Antibody substitutions against a LytTR family DNA-binding domain

A cysteine flanked by glycines sits in a loop of the target, a LytTR family transcriptional regulator DNA-binding domain-containing protein from Eubacteriales. The binder is an antibody Fv. None of these antibodies was made or assayed; all structures and outcomes are computed.

Target sequence: MVENNVESVRENDRYLEAIINRKKRTIPIASIEYVESRGRKIVLHLGCGEMTFYSKISEIEEKLVNNGFVRVHQSFMVRMADISKISRTAIKCGKIEVPVSRRYYGELRKILE

Starting antibody: VH: QVQLVQSGAEVKKPGSSVKVSCKASGGFKDVIAISWVRQAPGQGLEWMGWIFIAEETPNYAQKFQGRVIITADESSNTAYMELNSLKSEDTAVYYCAKATAELVRTGGRTKTELTMIWGQGTMVTVSS VL: DIVLTQTPLSLPVSLGDQASISCRSSQSVVGTFGTTYFHWYLQKPGQSPKLLIYKVDDRASGVPDRFSGSGSGTDFTLKISRVEAEDLGVYFCSQSVSTDQITFGAGTKLELK

Structure prediction before any mutation:
Amino acid sequence: MVENNVESVRENDRYLEAIINRKKRTIPIASIEYVESRGRKIVLHLGCGEMTFYSKISEIEEKLVNNGFVRVHQSFMVRMADISKISRTAIKCGKIEVPVSRRYYGELRKILE
Amino acid sequence: QVQLVQSGAEVKKPGSSVKVSCKASGGFKDVIAISWVRQAPGQGLEWMGWIFIAEETPNYAQKFQGRVIITADESSNTAYMELNSLKSEDTAVYYCAKATAELVRTGGRTKTELTMIWGQGTMVTVSS
Amino acid sequence: DIVLTQTPLSLPVSLGDQASISCRSSQSVVGTFGTTYFHWYLQKPGQSPKLLIYKVDDRASGVPDRFSGSGSGTDFTLKISRVEAEDLGVYFCSQSVSTDQITFGAGTKLELK
């Protein structure tokens, strides 16, 4: 067996609670790769697909800010540990690139520095 | 460890319906979605549809639209797939599968690791 | 429908060989923000399928590093650096770019010479 000289630590028991179809539901936060707002809906980008429900990104932000997510755009939140590159207009997170708005760019620079 | 346990084998006549159950032994709390996939004897895999547990709204493959009903019951931690108007070409093993994820921290980087757990399969035989 | 064409359909090997399986998609499997929704599954004899690789090159939990995925656009490859007996079975490629159209390749049987 080849040792990779890499430590792996498994984290997660946290859930996002949301009202979906008038019922309180739970979504494992570990499954969320990034969050997108589309109109009046939230799109959770999961490893296996996308999940969509009515909500505001500000409400999702309240629930995710202490779980490793950061708001990067009026319509996007990303996992902070995934950020590999930031510019004034875009942020690279893992294999994806999402826009960064000016409002959030300054705050992100402070947090990441 | 959460397992998916499916209902037992069934023999059905053409024109009838079958409803296969898929129970998550650890419950649905960690389950994002349940997918249904079938495999005819000696053949490949064919996706039928899925349901996000939180939405309770399924998505169906176009081939099965109008014949398949996928549901989930959180109180019993059981998902169901019902296939109507059965034909001999519906003879197959029917699998349910769940997707879960966990965060893995490796060398200062964090990423989501996807895990998929499949049920044991349910053989449905459609014969005259 | 997005058609996935696997080659070869049968791949005889000796233990310890390197193995390579190809899959071509009839159209792009890249989502709006650059995620490539392309996956590999293994079905061992008498068993349910298991996820090996998702999103081109991410190994599923518990999958050894002798498995690697690569590719872009419409051409994808699964490699096994050193085939072991437990690797024998049928390999399927899959795509999930659209939530209502998940498709599989026909399969590649990895078997001993």

Antibody residues are marked VH or VL and numbered sequentially along each chain; unmarked residues belong to the target. Each design is compared with the incumbent, the best so far.

1. What does VH E102L do? This CDR-H3 glutamate lies against R10 and forms a salt bridge with it. Result: a large predicted loss. No reliable pose emerges, plausibly because leucine cannot pair with the arginine's charge.

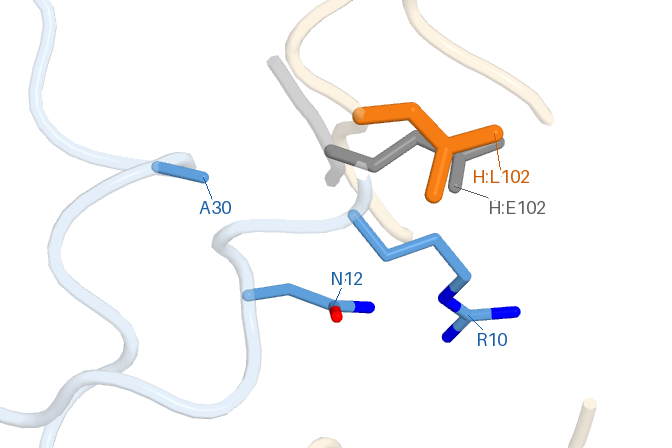
VH E102L near target R10, N12 and A30, with the old side chain gray, the new one orange and target residues blue. These views use one predicted model apiece and draw its polar contacts as dashes; the discussion ignores those that don't recur across predictions.

2. How does VH E55D fare? In CDR-H2, the glutamate contacts M51 and hydrogen-bonds to the T52 backbone, while its own backbone bonds to N21. Result: predicted binding is about the same. The shorter aspartate keeps only the N21 bond, suggesting that the other contacts bring little net benefit to an acidic residue.

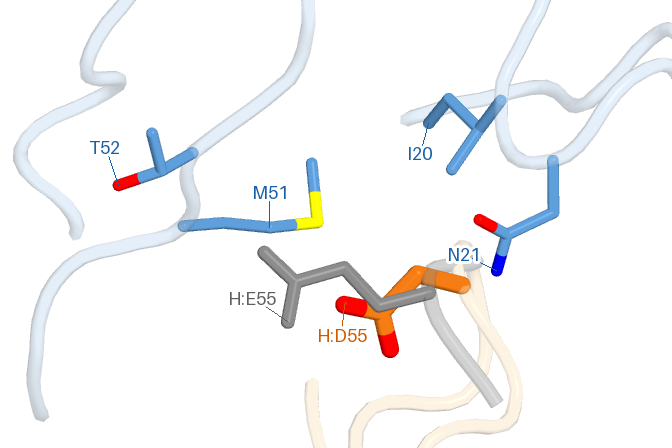
VH E55D beside target N21, M51 and T52.

3. What follows from VH K29A? The CDR-H1 lysine rests on Y15. Result: this design is expected to be a much weaker binder. Its pose is uncertain, but alanine probably lacks the reach to cover the tyrosine ring.

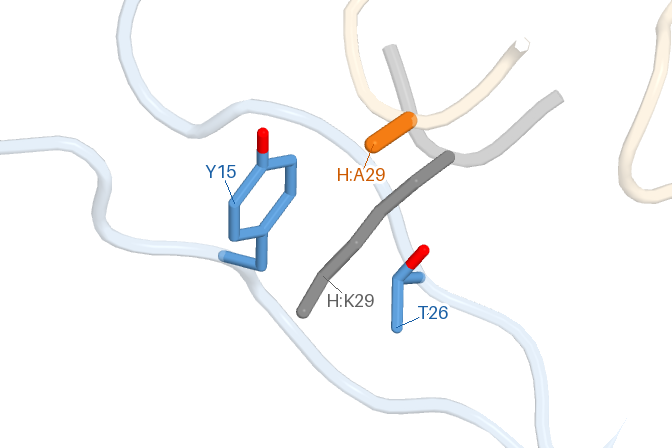
VH K29A with target Y15 and T26.

4. What about VH L103D? This CDR-H3 leucine nestles against A30 and R79 and shares a backbone hydrogen bond with E11. Result: predicted binding falls sharply. The antibody cannot be placed confidently; despite the nearby arginine, the spot seems to need nonpolar bulk more than a negative charge.

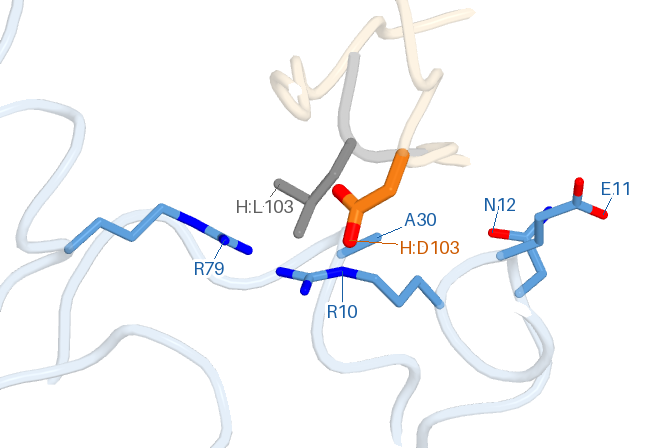
VH L103D among target E11, A30 and R79.

5. How does VH L114M compare? The CDR-H3 leucine only grazes G47 and C48. Result: a predicted loss, with no dependable pose. So light a contact does not explain it, though branched leucine may support the loop better than flexible methionine.

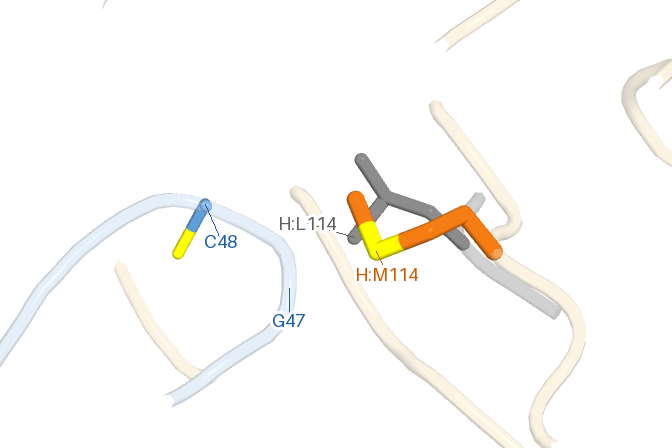
VH L114M next to target G47 and C48.

6. What comes of VL K55T? This CDR-L2 lysine makes a salt bridge with E33, and its backbone bonds to K95. Result: the design is expected to be a weaker binder. No convincing pose is found; short, neutral threonine presumably cannot replace the pairing with E33.

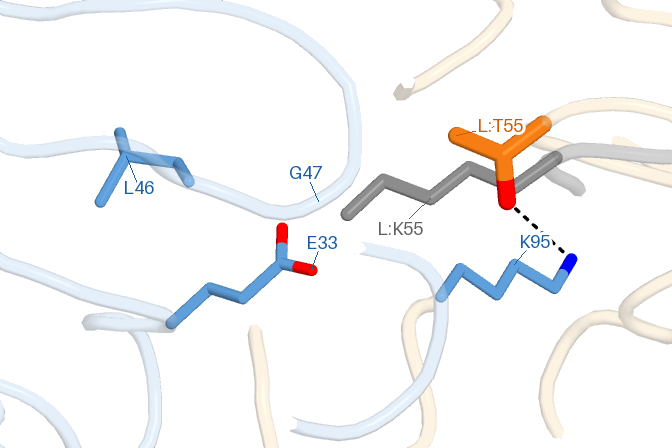
VL K55T near target E33 and K95.

7. What does VH E55Q change? The glutamate, as before, contacts M51, the T52 backbone and N21. Result: a predicted gain, making this the incumbent. Glutamine keeps the M51 contact and T52 bond, the N21 bond drops out, and VL F33 picks up V98. Since aspartate made no difference, the likely benefit is shedding the negative charge while keeping the reach.

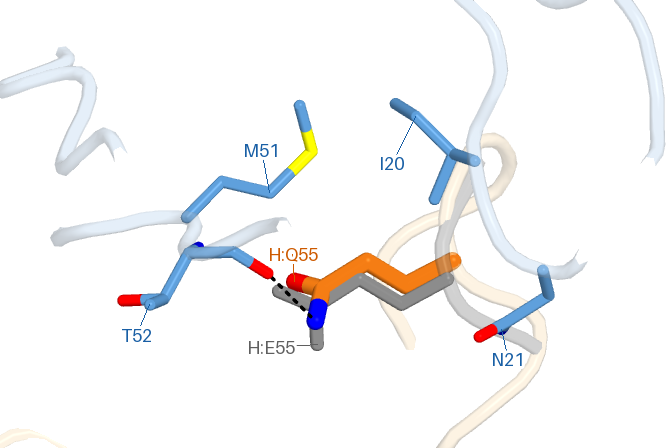
VH E55Q alongside target N21, M51 and T52.

8. How does VL T99N perform? The CDR-L3 threonine just brushes E50. Result: it is expected to be a stronger binder and becomes the incumbent. Asparagine hydrogen-bonds to the E50 backbone, probably because its amide extends farther than threonine's hydroxyl. Elsewhere, VH L103 loses a contact with E11.

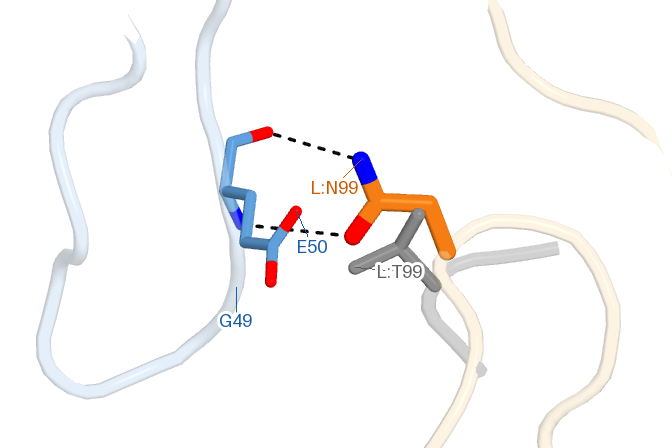
VL T99N by target G49 and E50.

9. What happens with VH A101V? This CDR-H3 alanine sits against S31. Result: weaker binding is predicted. Valine still meets S31, and VH W50 and VH L103 gain contacts, but VH T112 loses its hydrogen bond to the A30 backbone. The added bulk may nudge the loop out of place.

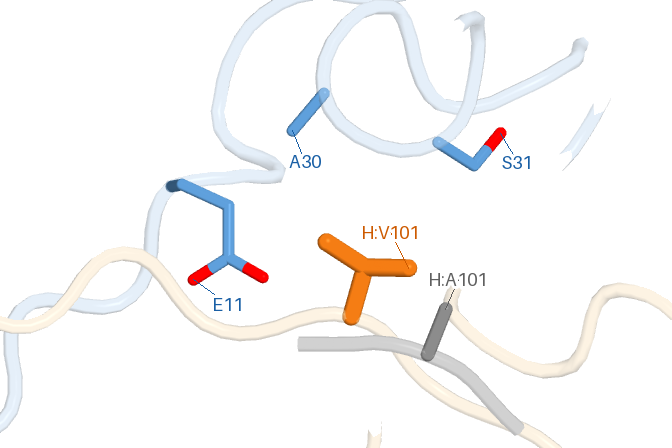
VH A101V with target E11, A30 and S31.

10. What is the effect of VH F52L? The CDR-H2 ring lies across L46, G49 and E50. Result: a predicted loss. Leucine reaches only M51, suggesting that a broad, flat ring covers this stretch better than a branched chain.

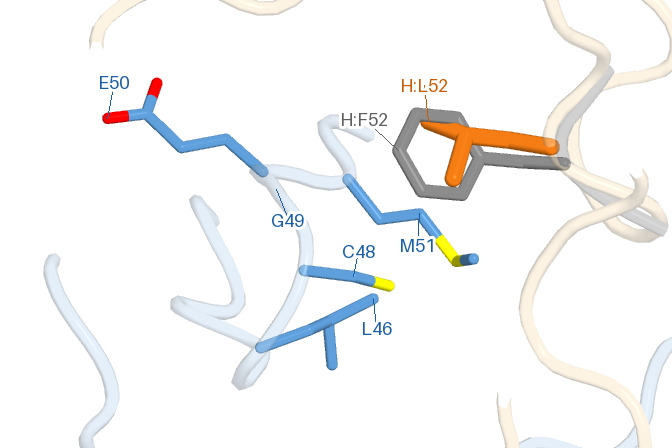
VH F52L near target L46, G49, E50 and M51.

11. Where does VL Y37R lead? This CDR-L1 tyrosine has no lasting contact with the target. Result: a predicted gain, and a new incumbent. Arginine hydrogen-bonds to the L46 and G49 backbones, lies against C48 and G49, and forms a salt bridge with E50. Its length and positive charge appear to suit this loop's carbonyls and neighboring acid. Meanwhile VL F33 trades E36 for P99, and VH F52 leaves E50.

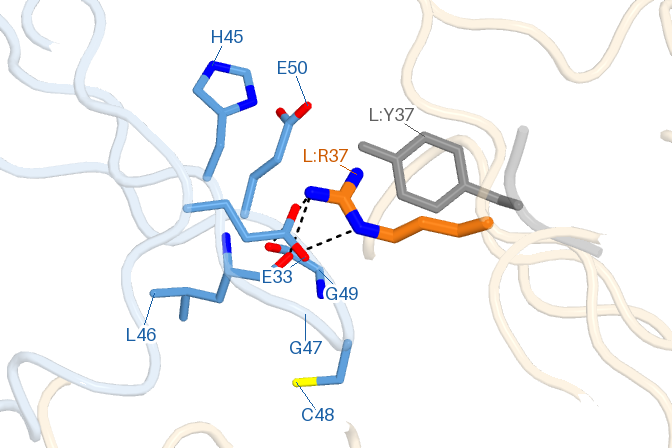
VL Y37R with target L46, C48, G49 and E50.

12. What does VH G107R bring? The CDR-H3 glycine makes no consistent target contact. Result: essentially no predicted change. Arginine finds no partner either, so its charge probably just faces solvent.

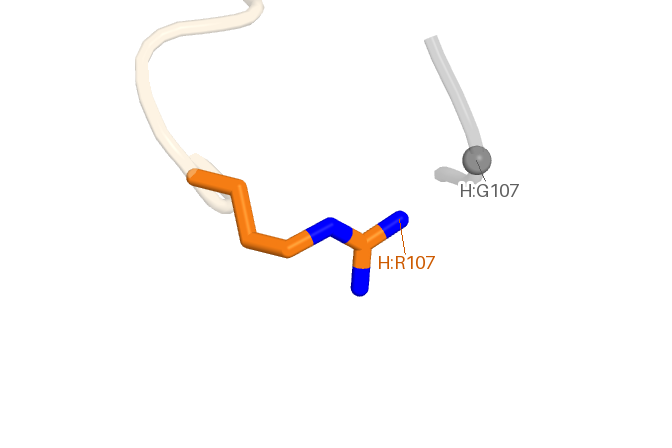
VH G107R, with the old binder laid onto the new pose and no target residue close enough to draw.

13. How does VL N99A turn out? The asparagine bonds to the E50 backbone. Result: this is expected to be a weaker binder. Alanine loses touch with the target and VH F52 slips off G49, although VH K29 gains a salt bridge with E11. Together with design 8, this points to the amide's hydrogen bond as the useful feature.

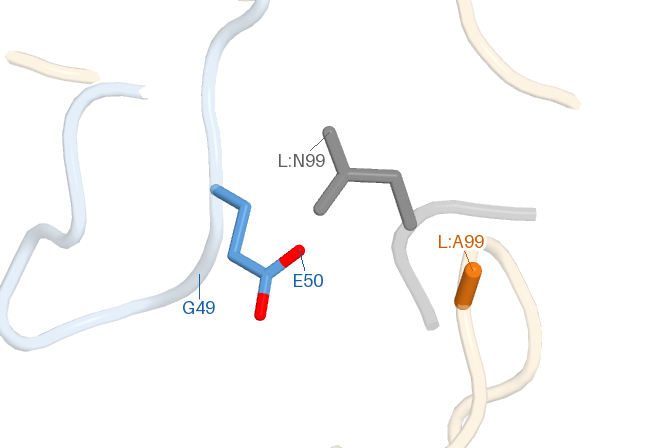
VL N99A beside target G49 and E50.

14. What results from VL F33Y? This CDR-L1 ring sits among Y34, F76, V98 and P99, with a backbone-to-backbone bond to E97. Result: predicted binding holds level. Tyrosine retains all these contacts, so the shared ring probably does the work. New salt bridges from VH K29 to E11 and VH D30 to R14 bring no evident advantage.

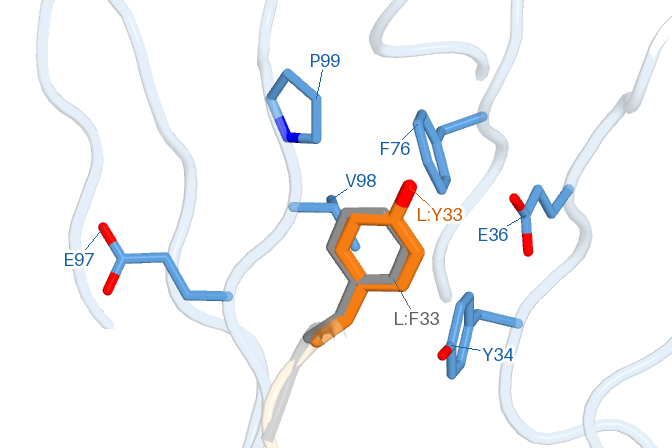
VL F33Y among target Y34, F76, E97, V98 and P99.

15. What about VL T35S? The CDR-L1 threonine skims Y34 and I96. Result: no appreciable change is predicted. Serine skims the same residues and K95, so the lost methyl seems to matter little.

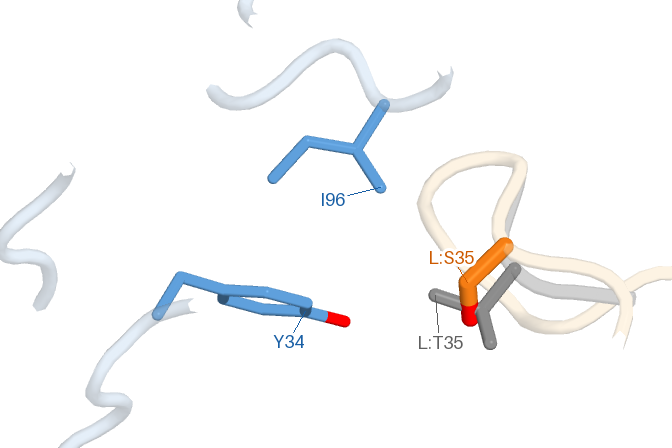
VL T35S near target Y34 and I96.

16. How does VH L103F compare? In the incumbent, the leucine contacts A30 and R79. Result: a predicted tie. Phenylalanine adds I29, and VH A101 and VH T112 settle against A30, but VH T112 loses its hydrogen bond there. These shifts may cancel; unlike aspartate, the ring preserves nonpolar bulk.

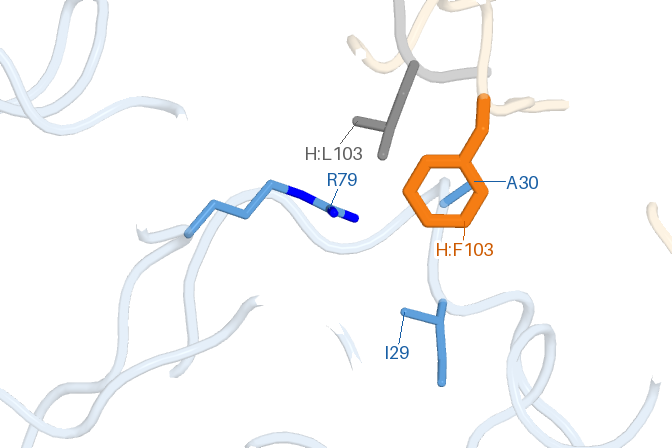
VH L103F against target I29, A30 and R79.

The best design overall is design 11, carrying VH E55Q + VL T99N + VL Y37R. It is expected to be a much stronger binder than the starting antibody, and its interface is modelled with confidence.

Final antibody: VH: QVQLVQSGAEVKKPGSSVKVSCKASGGFKDVIAISWVRQAPGQGLEWMGWIFIAQETPNYAQKFQGRVIITADESSNTAYMELNSLKSEDTAVYYCAKATAELVRTGGRTKTELTMIWGQGTMVTVSS VL: DIVLTQTPLSLPVSLGDQASISCRSSQSVVGTFGTTRFHWYLQKPGQSPKLLIYKVDDRASGVPDRFSGSGSGTDFTLKISRVEAEDLGVYFCSQSVSNDQITFGAGTKLELK

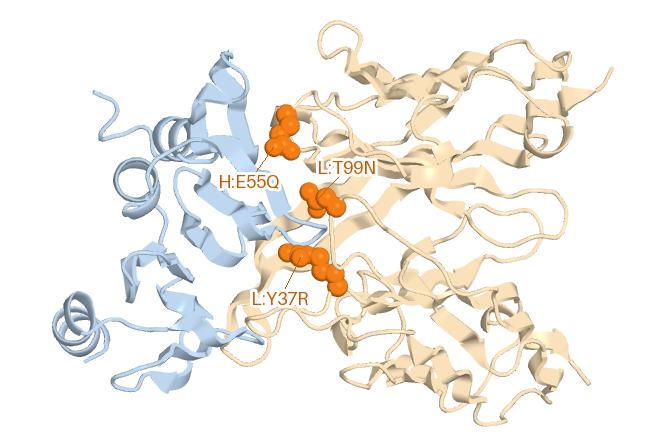
The whole final complex, with the target pale blue, the binder pale orange and the side chains that differ from the start as orange spheres.

What does this target want? The predictions favor surrounding the C48 loop and its adjoining strands: an aromatic ring at VH 52, a long neutral amide at VH 55 for M51 and T52, arginine at VL 37 for the backbone and the E50 charge, and asparagine at VL 99 for the E50 backbone. Farther out, they favor lysine at VH 29 on Y15, lysine at VL 55 opposite E33, leucine or phenylalanine at VH 103, and either phenylalanine or tyrosine at VL 33. Salt bridges from VH E56 to K23 and R25, and from VL D57 and VL D58 to K95, persist in the models but were never varied.

The predictions also favor keeping VH A101 small, VH L114 as leucine and VH E102 acidic, although the latter's bridge to R10 is absent from the final model. They argue against aspartate at VH 103, shortening either lysine, and removing the ring at VH 52 or the amide at VL 99. Added charge with no partner, as at VH 107, offers no predicted benefit.